# Side-chain swaps in an antibody Fv against a Bacteroidota short-chain dehydrogenase

A binder at this site on a short-chain dehydrogenase from Bacteroidota has to cover phenylalanine, isoleucine and leucine side chains that lie among basic and acidic residues. The chemical problem is to bury the nonpolar surface without leaving the neighboring polar groups short of water or partners. All structures and effects on binding here come from a predictive model, so they are plausible estimates rather than measurements.

Target sequence: MTTEQIEKFISPEHISKKPVRISFKTRNNVVGLFLDVADFNDLKAKNFWRVVLESNIEDWKKSQNMSLARIFNGAEFTRLAPFNEK

Starting Fv: VH: QVQLVESGGGVVRPGRSLRLSCAASGFTFSDFGMNWVRQAPGKGLEWVAYIRYDGSKKYYRDSVKGRFTISRDDSKNTLYLQMNSLRTEDTAVYYCARDEDGSGDGPGDLNDFGVWGLGTTVTVSS VL: DIVMTQSPLSLSVTPGEPASISCRSSQSLVDSNGVNYLDWYLQKPGHSPQLLIYLVSIRASGVPDRFSGSGSGTEYTLKISRVEAEDVGVYYCMQNLQRPFTFGQGTKLEIK

The two are predicted to dock like this:
Amino acid sequence: MTTEQIEKFISPEHISKKPVRISFKTRNNVVGLFLDVADFNDLKAKNFWRVVLESNIEDWKKSQNMSLARIFNGAEFTRLAPFNEK
Amino acid sequence: QVQLVESGGGVVRPGRSLRLSCAASGFTFSDFGMNWVRQAPGKGLEWVAYIRYDGSKKYYRDSVKGRFTISRDDSKNTLYLQMNSLRTEDTAVYYCARDEDGSGDGPGDLNDFGVWGLGTTVTVSS
Amino acid sequence: DIVMTQSPLSLSVTPGEPASISCRSSQSLVDSNGVNYLDWYLQKPGHSPQLLIYLVSIRASGVPDRFSGSGSGTEYTLKISRVEAEDVGVYYCMQNLQRPFTFGQGTKLEIK
Repeated sequence: MTTEQIEKFISPEHISKKPVRISFKTRNNVVGLFLDVADFNDLKAKNFWRVVLESNIEDWKKSQNMSLARIFNGAEFTRLAPFNEK
Repeated sequence: QVQLVESGGGVVRPGRSLRLSCAASGFTFSDFGMNWVRQAPGKGLEWVAYIRYDGSKKYYRDSVKGRFTISRDDSKNTLYLQMNSLRTEDTAVYYCARDEDGSGDGPGDLNDFGVWGLGTTVTVSS
Repeated sequence: DIVMTQSPLSLSVTPGEPASISCRSSQSLVDSNGVNYLDWYLQKPGHSPQLLIYLVSIRASGVPDRFSGSGSGTEYTLKISRVEAEDVGVYYCMQNLQRPFTFGQGTKLEIK
């Protein structure tokens, strides 16, 4: 996906607030929280996104430790969707 | 506290084997790819091997391929390097490093080494 | 393999003065999307390496803003605007465009 497509999806509702289901070209889908942190604009300019995977979201909320977040290449995304917990 | 701690280094003669361990804590180990990077005495850094977060892919530098095996046990939060047929040129400090790439094993991987262990020393001499 | 060549290999700096380290690759580090794949690592004396800068110019968490990276293609530069005593160590560039990932020879930074 392009930078514009990804930003448009995450910007009002999801960034740092709600997790997103991310589909990829070459790997299994993940659920994660897009972060608006110190490197957000620098990464976005290159179509990269800092994401905390679902398994680390609670620890992130407690510590806000950047080491809990991975960096994803937005060019490898095929679809973004809201995460429904049921 | 995100932490990596290597162990299993030692002094061995050429042709022998060693198994290195890297104990991980402070993060969900099964979410991350892992690397081994080594540094010969007085020398620079050299990437050795990679294992994918799910263990499905492994890559090695050519000089160790067929002799070294990278593996992981997610139930123990531990990365391993089995080193067989050791040579004097394998003498180095061995670091484990967490791979920060999230995209998978394909085009546009971003393999940054964001967390490093303390290192364990391997000496191969006769 | 992509060969990474650093210059200088050793640098002695008076505290408060700037420092500059160059890194050259044997081939372009640019992918098909125009992204340059180059990191900088610092190994302080007696310590493990630490990630300093990734994607050419992005500072790792906790890295002071006196460190900056720039470059493209085959030519990259790390700058320290004002060297402090704690900046002593060996600086490595690394390409992560393709396996095997390869480091430069290192640049040792010392205080005069």

Numbering is sequential along each chain and follows no antibody scheme. Binder residues are marked VH or VL, and unmarked residues belong to the target. Each design makes one swap in the working design, the best so far, and is compared with it.

Design 1. VH Glu100→Asp shortens a CDR-H3 residue whose backbone hydrogen-bonds to the backbone of target Ile71. The modelled interface improves, and the swap is kept. The same bond persists, so the contacts do not explain the gain.

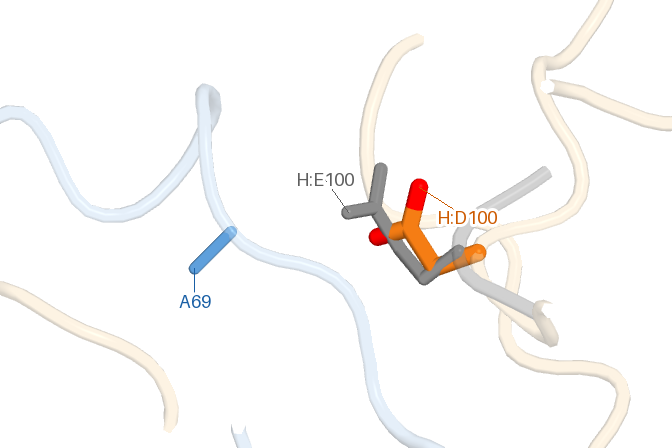
VH Glu100→Asp is shown with the old side chain in gray, the new one in orange and target Ala69 in blue. Here and below, any dashes link polar atoms that lie close in one sampled model; the text follows the consensus of the predictions, so the two can differ.

Design 2. VH Asp101→Gly removes the next CDR-H3 side chain, where the backbone hydrogen-bonds to target Arg70. This design outperforms the working design in silico and replaces it. Glycine retains the bond, and its small size or backbone freedom may help the loop settle against the target strand.

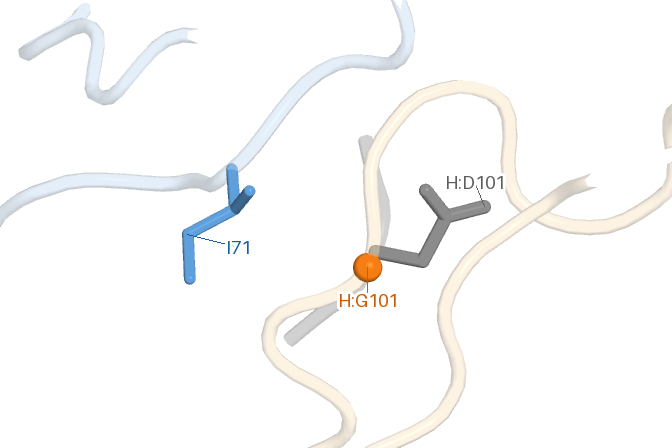
VH Asp101→Gly is shown with target Ile71.

Design 3. VH Asp109→Glu lengthens a CDR-H3 residue with no persistent target contact. The swap is computed to be unfavorable and is dropped. Glutamate finds no lasting partner either, leaving the cause unclear.

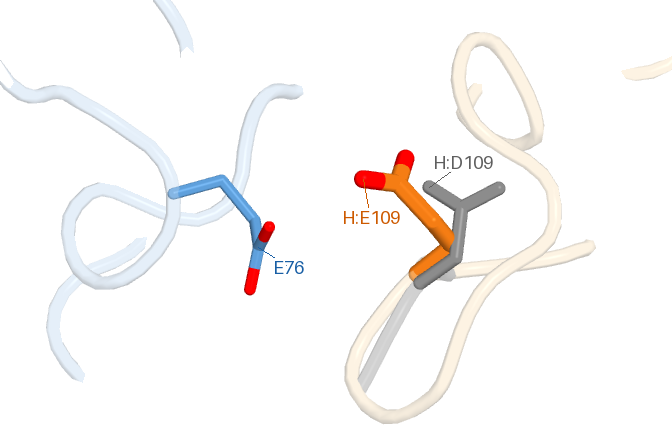
VH Asp109→Glu is shown with target Glu76.

Design 4. VL Val35→Ile enlarges a CDR-L1 side chain resting on target Phe48. Predicted binding is about the same, and valine stays. Isoleucine reaches Lys46 as well as Phe48, but the extra contact appears to add little.

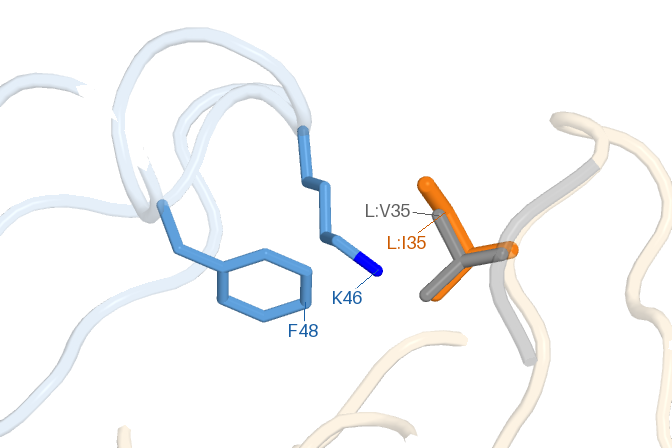
VL Val35→Ile is shown with target Lys46 and Phe48.

Design 5. VH Tyr53→Trp enlarges the CDR-H2 ring that lies against target Arg27. The design underperforms in silico and is set aside. Tryptophan still meets Arg27, but VH Arg52 loses its hydrogen bond to the Thr26 backbone, and VL Tyr54 leaves Ile71. The bulkier ring may shift how the Fv sits.

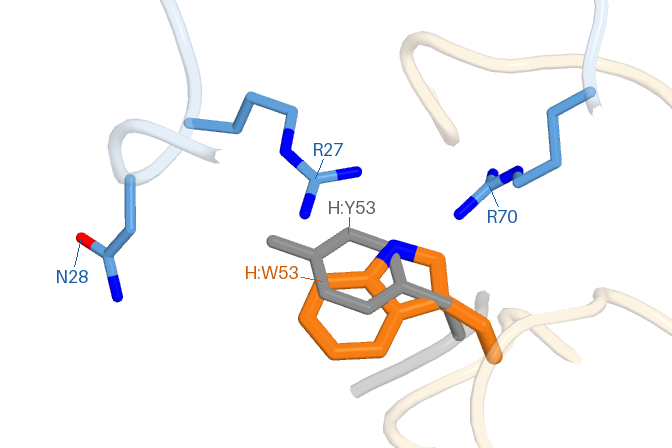
VH Tyr53→Trp is shown with target Arg27, Asn28 and Arg70.

Design 6. VH Tyr53→Ile replaces the same ring on target Arg27 with a branched aliphatic group. The modelled interface deteriorates, so tyrosine remains. Isoleucine only grazes Arg27 and Arg70, and hydrogen bonds from VH Thr28 to Ser55 and from VH Arg52 to Thr26 disappear. A flat aromatic face probably suits the arginine better.

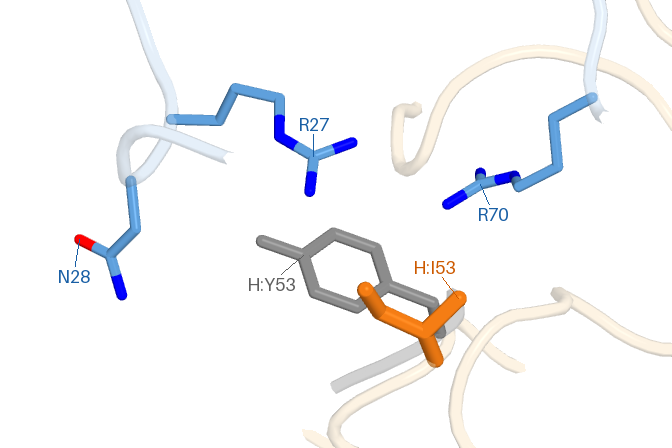
VH Tyr53→Ile is shown with target Arg27, Asn28 and Arg70.

Design 7. VL Leu55→Asp alters a CDR-L2 residue that rests against target Lys46 and Phe48 and hydrogen-bonds to Lys46 through its backbone. The swap is predicted to weaken binding greatly and is discarded. The model cannot place this Fv reliably, so its contacts are unknown. Burying a carboxylate against Phe48 plausibly costs more than the nearby lysine can repay.

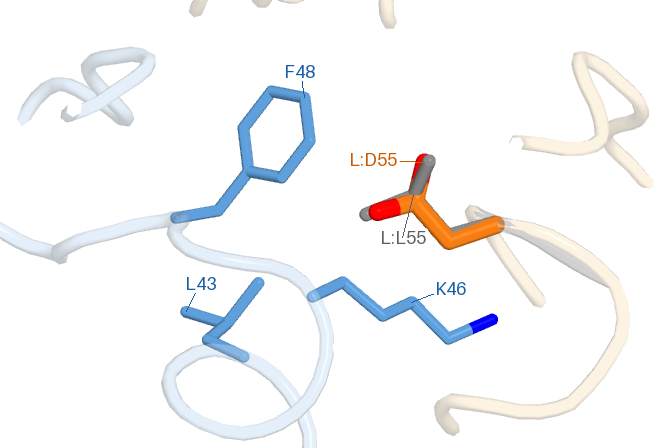
VL Leu55→Asp, laid onto the earlier design's pose, is shown with target Leu43, Lys46 and Phe48.

Design 8. VL Asn33→Asp puts a charge on a CDR-L1 residue that just brushes target Ala75. The design underperforms by a wide margin in silico and is not kept. Aspartate lightly touches Asn73 and Ala75, which hardly explains so large an effect, although an unpaired charge may contribute.

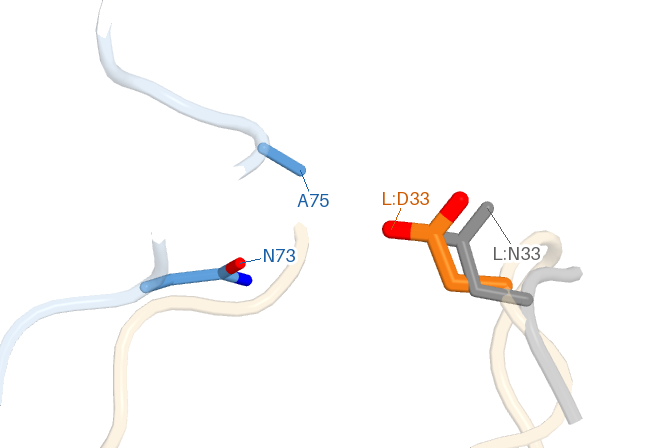
VL Asn33→Asp is shown with target Asn73 and Ala75.

Design 9. VL Leu55→Ile moves the branch point of the side chain lying on target Lys46 and Phe48. This is computed to be strongly unfavorable, and leucine stays. Isoleucine keeps Phe48 but loses both the packing and the backbone bond with Lys46. VL Tyr37 also slips off Phe48, and VH Asp31 no longer bonds to Asn56. Together with design 7, this suggests that leucine's shape matters as well as its nonpolar character.

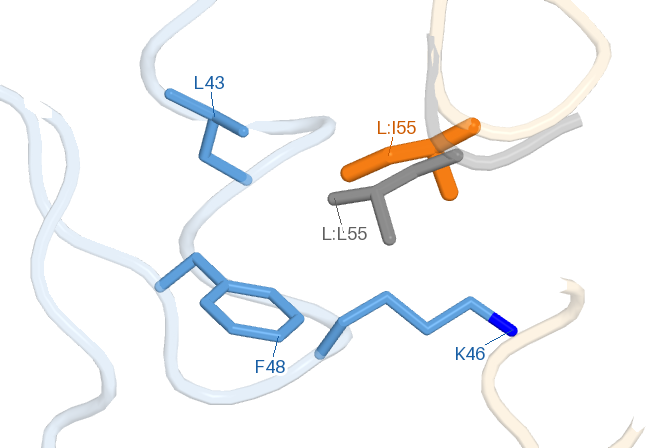
VL Leu55→Ile is shown with target Leu43, Lys46 and Phe48.

Design 10. VH Tyr53→Arg exchanges the ring against target Arg27 for a long, basic side chain. The modelled interface deteriorates sharply, and the swap is rejected. The new positive charge lies near Arg27 and Arg70, and the bond from VH Arg52 to Thr26 is again lost. Repulsion likely explains why arginine fares worse than tryptophan or isoleucine.

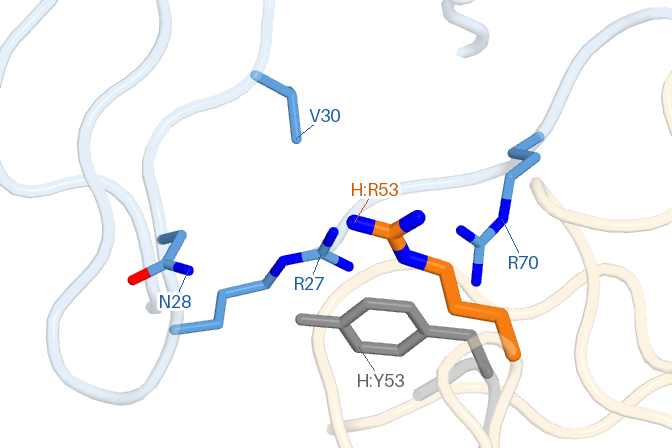
VH Tyr53→Arg is shown with target Arg27, Asn28, Val30 and Arg70.

Design 11. VH Asp112→Glu extends a residue late in CDR-H3 that makes marginal contact with target Ile71. The swap is predicted to weaken binding and is dropped. Glutamate has no consistent target contact, a difference too small to give a clear reason.

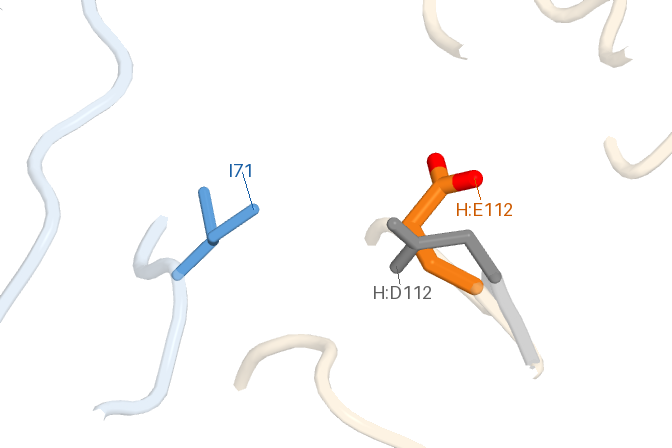
VH Asp112→Glu is shown with target Ile71.

Design 12. VH Asp112→Pro places an uncharged, cyclic residue at the same spot on the fringe of target Ile71. The result outperforms the working design in silico and takes its place. Proline also only skims Ile71, while VL Tyr54 gains packing on Leu43 and VL Tyr37 loses its packing on Phe48. The benefit may be indirect, through restraining the loop or removing a charge that glutamate retains.

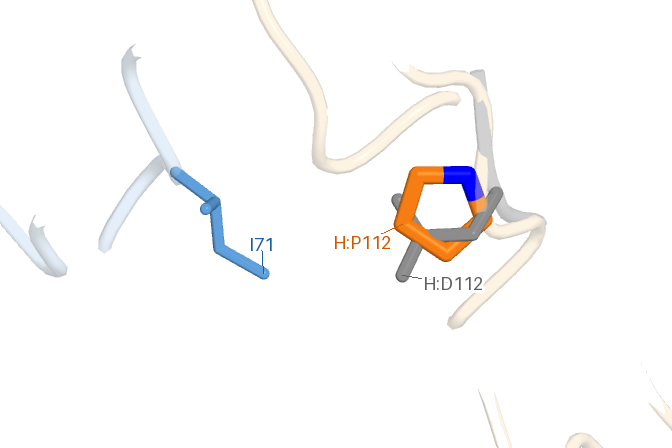
VH Asp112→Pro is shown with target Ile71.

Design 13. VH Ser103→Ala removes the hydroxyl from a CDR-H3 residue in faint contact with target Arg70. The swap is computed to be roughly neutral and is not adopted. Alanine leans on Arg27, and VH Arg98 gains a hydrogen bond to Ser67. The hydroxyl seems dispensable, and the new contacts bring no clear net gain.

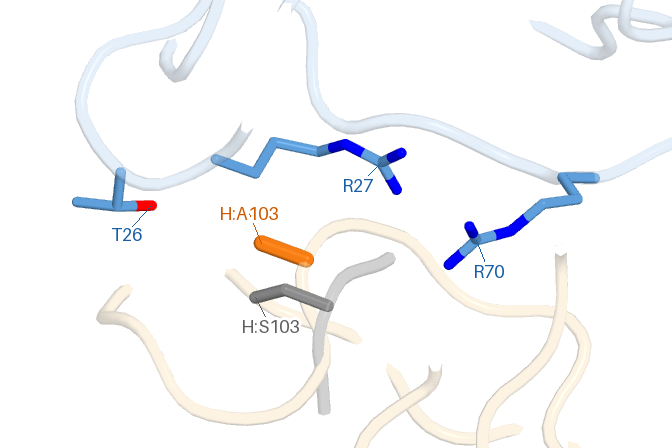
VH Ser103→Ala is shown with target Thr26, Arg27 and Arg70.

Design 14. VL Ile58→Asn introduces an amide where CDR-L2 covers target Asp42, Leu43 and Lys46. Predicted binding weakens markedly, so isoleucine is retained. Asparagine scarcely reaches Asp39 and Asp42, and VL Tyr54 loses Leu43, although VL Val35 picks up Lys46. This target helix appears to need nonpolar cover despite its charged residues.

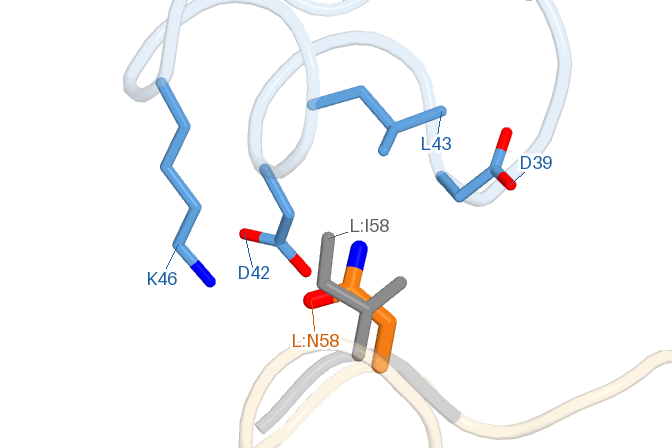
VL Ile58→Asn is shown with target Asp39, Asp42, Leu43 and Lys46.

Design 15. VH Gly108→His adds a side chain where the CDR-H3 backbone hydrogen-bonds to target Asn73. The design performs about equally in silico, and glycine stays. Histidine makes the same backbone bond and no new contact, suggesting that its ring is accommodated but unused.

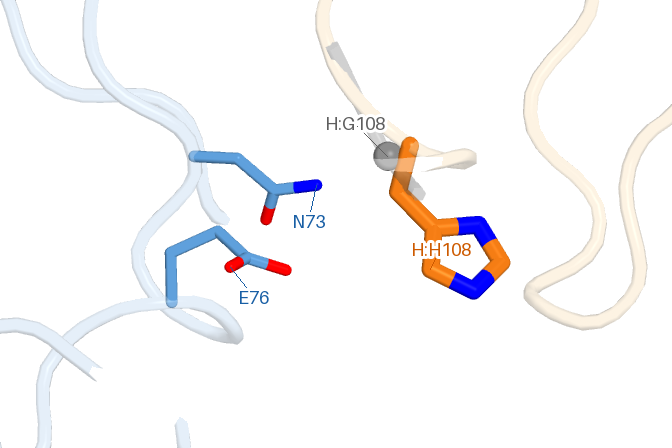
VH Gly108→His is shown with target Asn73 and Glu76.

Design 16. VH Ser103→Asp puts a carboxylate at the position that grazes target Arg70. The swap is predicted to strengthen binding and is carried forward. Aspartate forms salt bridges with Arg27 and Arg70, and since alanine makes little difference here, charge pairing is the likely cause. Elsewhere, VH Asp105 gains a hydrogen bond to Thr26 but approaches the like-charged Glu76, and VH Gly102 loses a backbone bond to Arg70. VL Val35 settles against Lys46, while VL Leu55 gives up its packing and bond there.

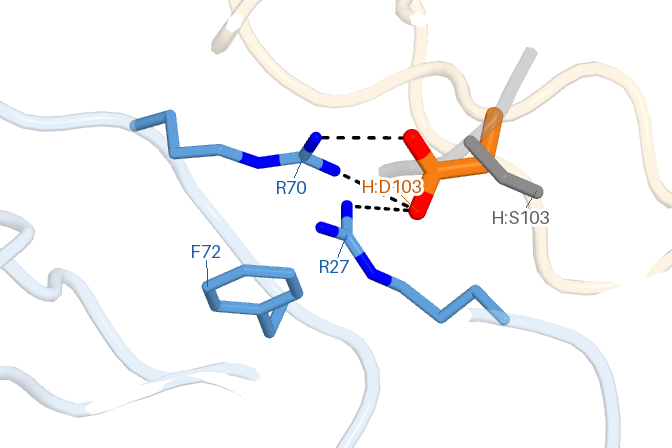
VH Ser103→Asp is shown with target Arg27, Arg70 and Phe72.

Design 17. VL Tyr37→Phe takes the hydroxyl off a CDR-L1 ring that now lightly touches target Phe48. Predicted binding is essentially unchanged, and tyrosine is kept. Phenylalanine sits more firmly on Phe48 and VL Leu55 regains Lys46, while VH Thr28 loses its packing on Ser55. These shifts may offset one another.

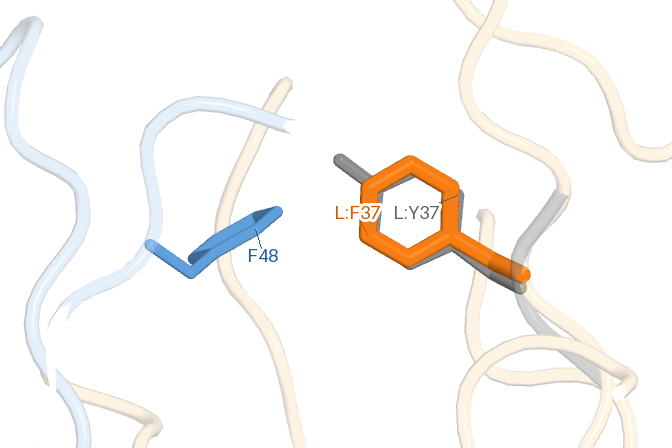
VL Tyr37→Phe is shown with target Phe48.

Design 18. VH Gly101→Phe adds a large ring to the CDR-H3 position whose backbone bonds to target Arg70. The modelled interface deteriorates, and glycine remains. Phenylalanine keeps that bond and contacts Phe48 and Ile71, while VH Gly102 regains its bond to Arg70 and VH Asp103 presses on Arg27. However, the bonds from VH Asp105 to Thr26 and from VH Gly108 to Asn73 are lost, and VH Asp109 replaces VH Asp105 near Glu76. Since glycine also outperforms aspartate in silico, the loop probably fits best without a side chain here.

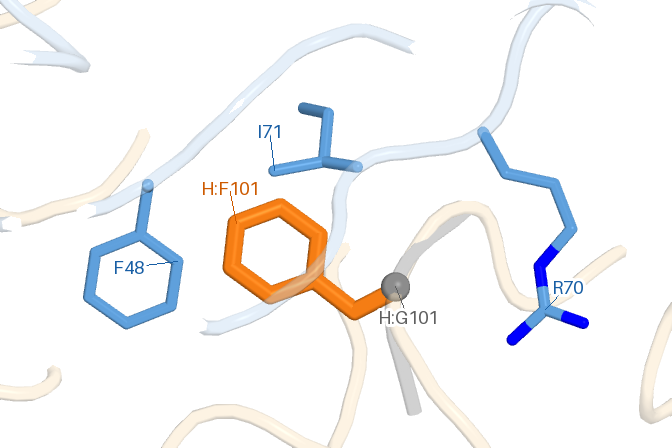
VH Gly101→Phe is shown with target Phe48, Arg70 and Ile71.

The best design overall is design 16, which carries VH Glu100→Asp/Asp101→Gly/Ser103→Asp/Asp112→Pro, all in CDR-H3. It far outperforms the starting Fv in silico, and its interface is predicted with confidence.

Final Fv: VH: QVQLVESGGGVVRPGRSLRLSCAASGFTFSDFGMNWVRQAPGKGLEWVAYIRYDGSKKYYRDSVKGRFTISRDDSKNTLYLQMNSLRTEDTAVYYCARDDGGDGDGPGDLNPFGVWGLGTTVTVSS VL: DIVMTQSPLSLSVTPGEPASISCRSSQSLVDSNGVNYLDWYLQKPGHSPQLLIYLVSIRASGVPDRFSGSGSGTEYTLKISRVEAEDVGVYYCMQNLQRPFTFGQGTKLEIK

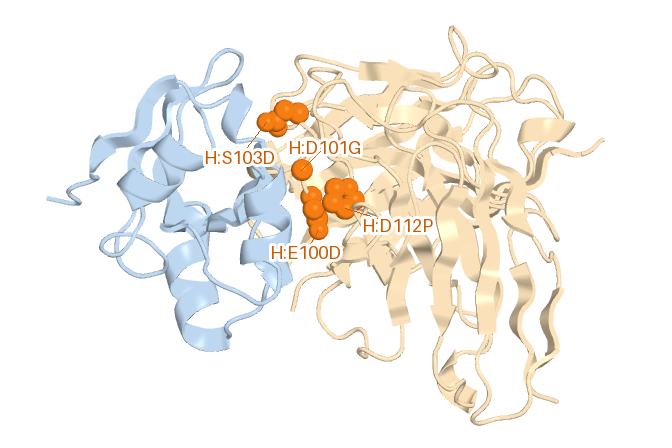
The final complex is shown with the target in pale blue, the binder in pale orange and the side chains that differ from the start as orange spheres.

At target Arg27 and Arg70, the predictions favor aspartate at VH 103 to pair with both charges and tyrosine at VH 53 to lie against Arg27. Along the target strand from Arg70 to Asn73, CDR-H3 makes its hydrogen bonds largely through its backbone, and it does best with aspartate at VH 100, glycine at VH 101 and proline at VH 112. Over Leu43 and Phe48, the model prefers nonpolar side chains of suitable shape, namely leucine at VL 55 and isoleucine at VL 58. VH Thr28, VH Asp31, VH Phe32, VH Leu110 and VL Tyr54 also carry the modelled interface, though no swap tests them.

The predictions argue against positive charge or a differently shaped side chain at VH 53, aspartate at VL 33 or VL 55, isoleucine at VL 55 and a polar amide at VL 58. They also disfavor glutamate at VH 100, VH 109 and VH 112, and bulk at VH 101, even when it adds packing against the target.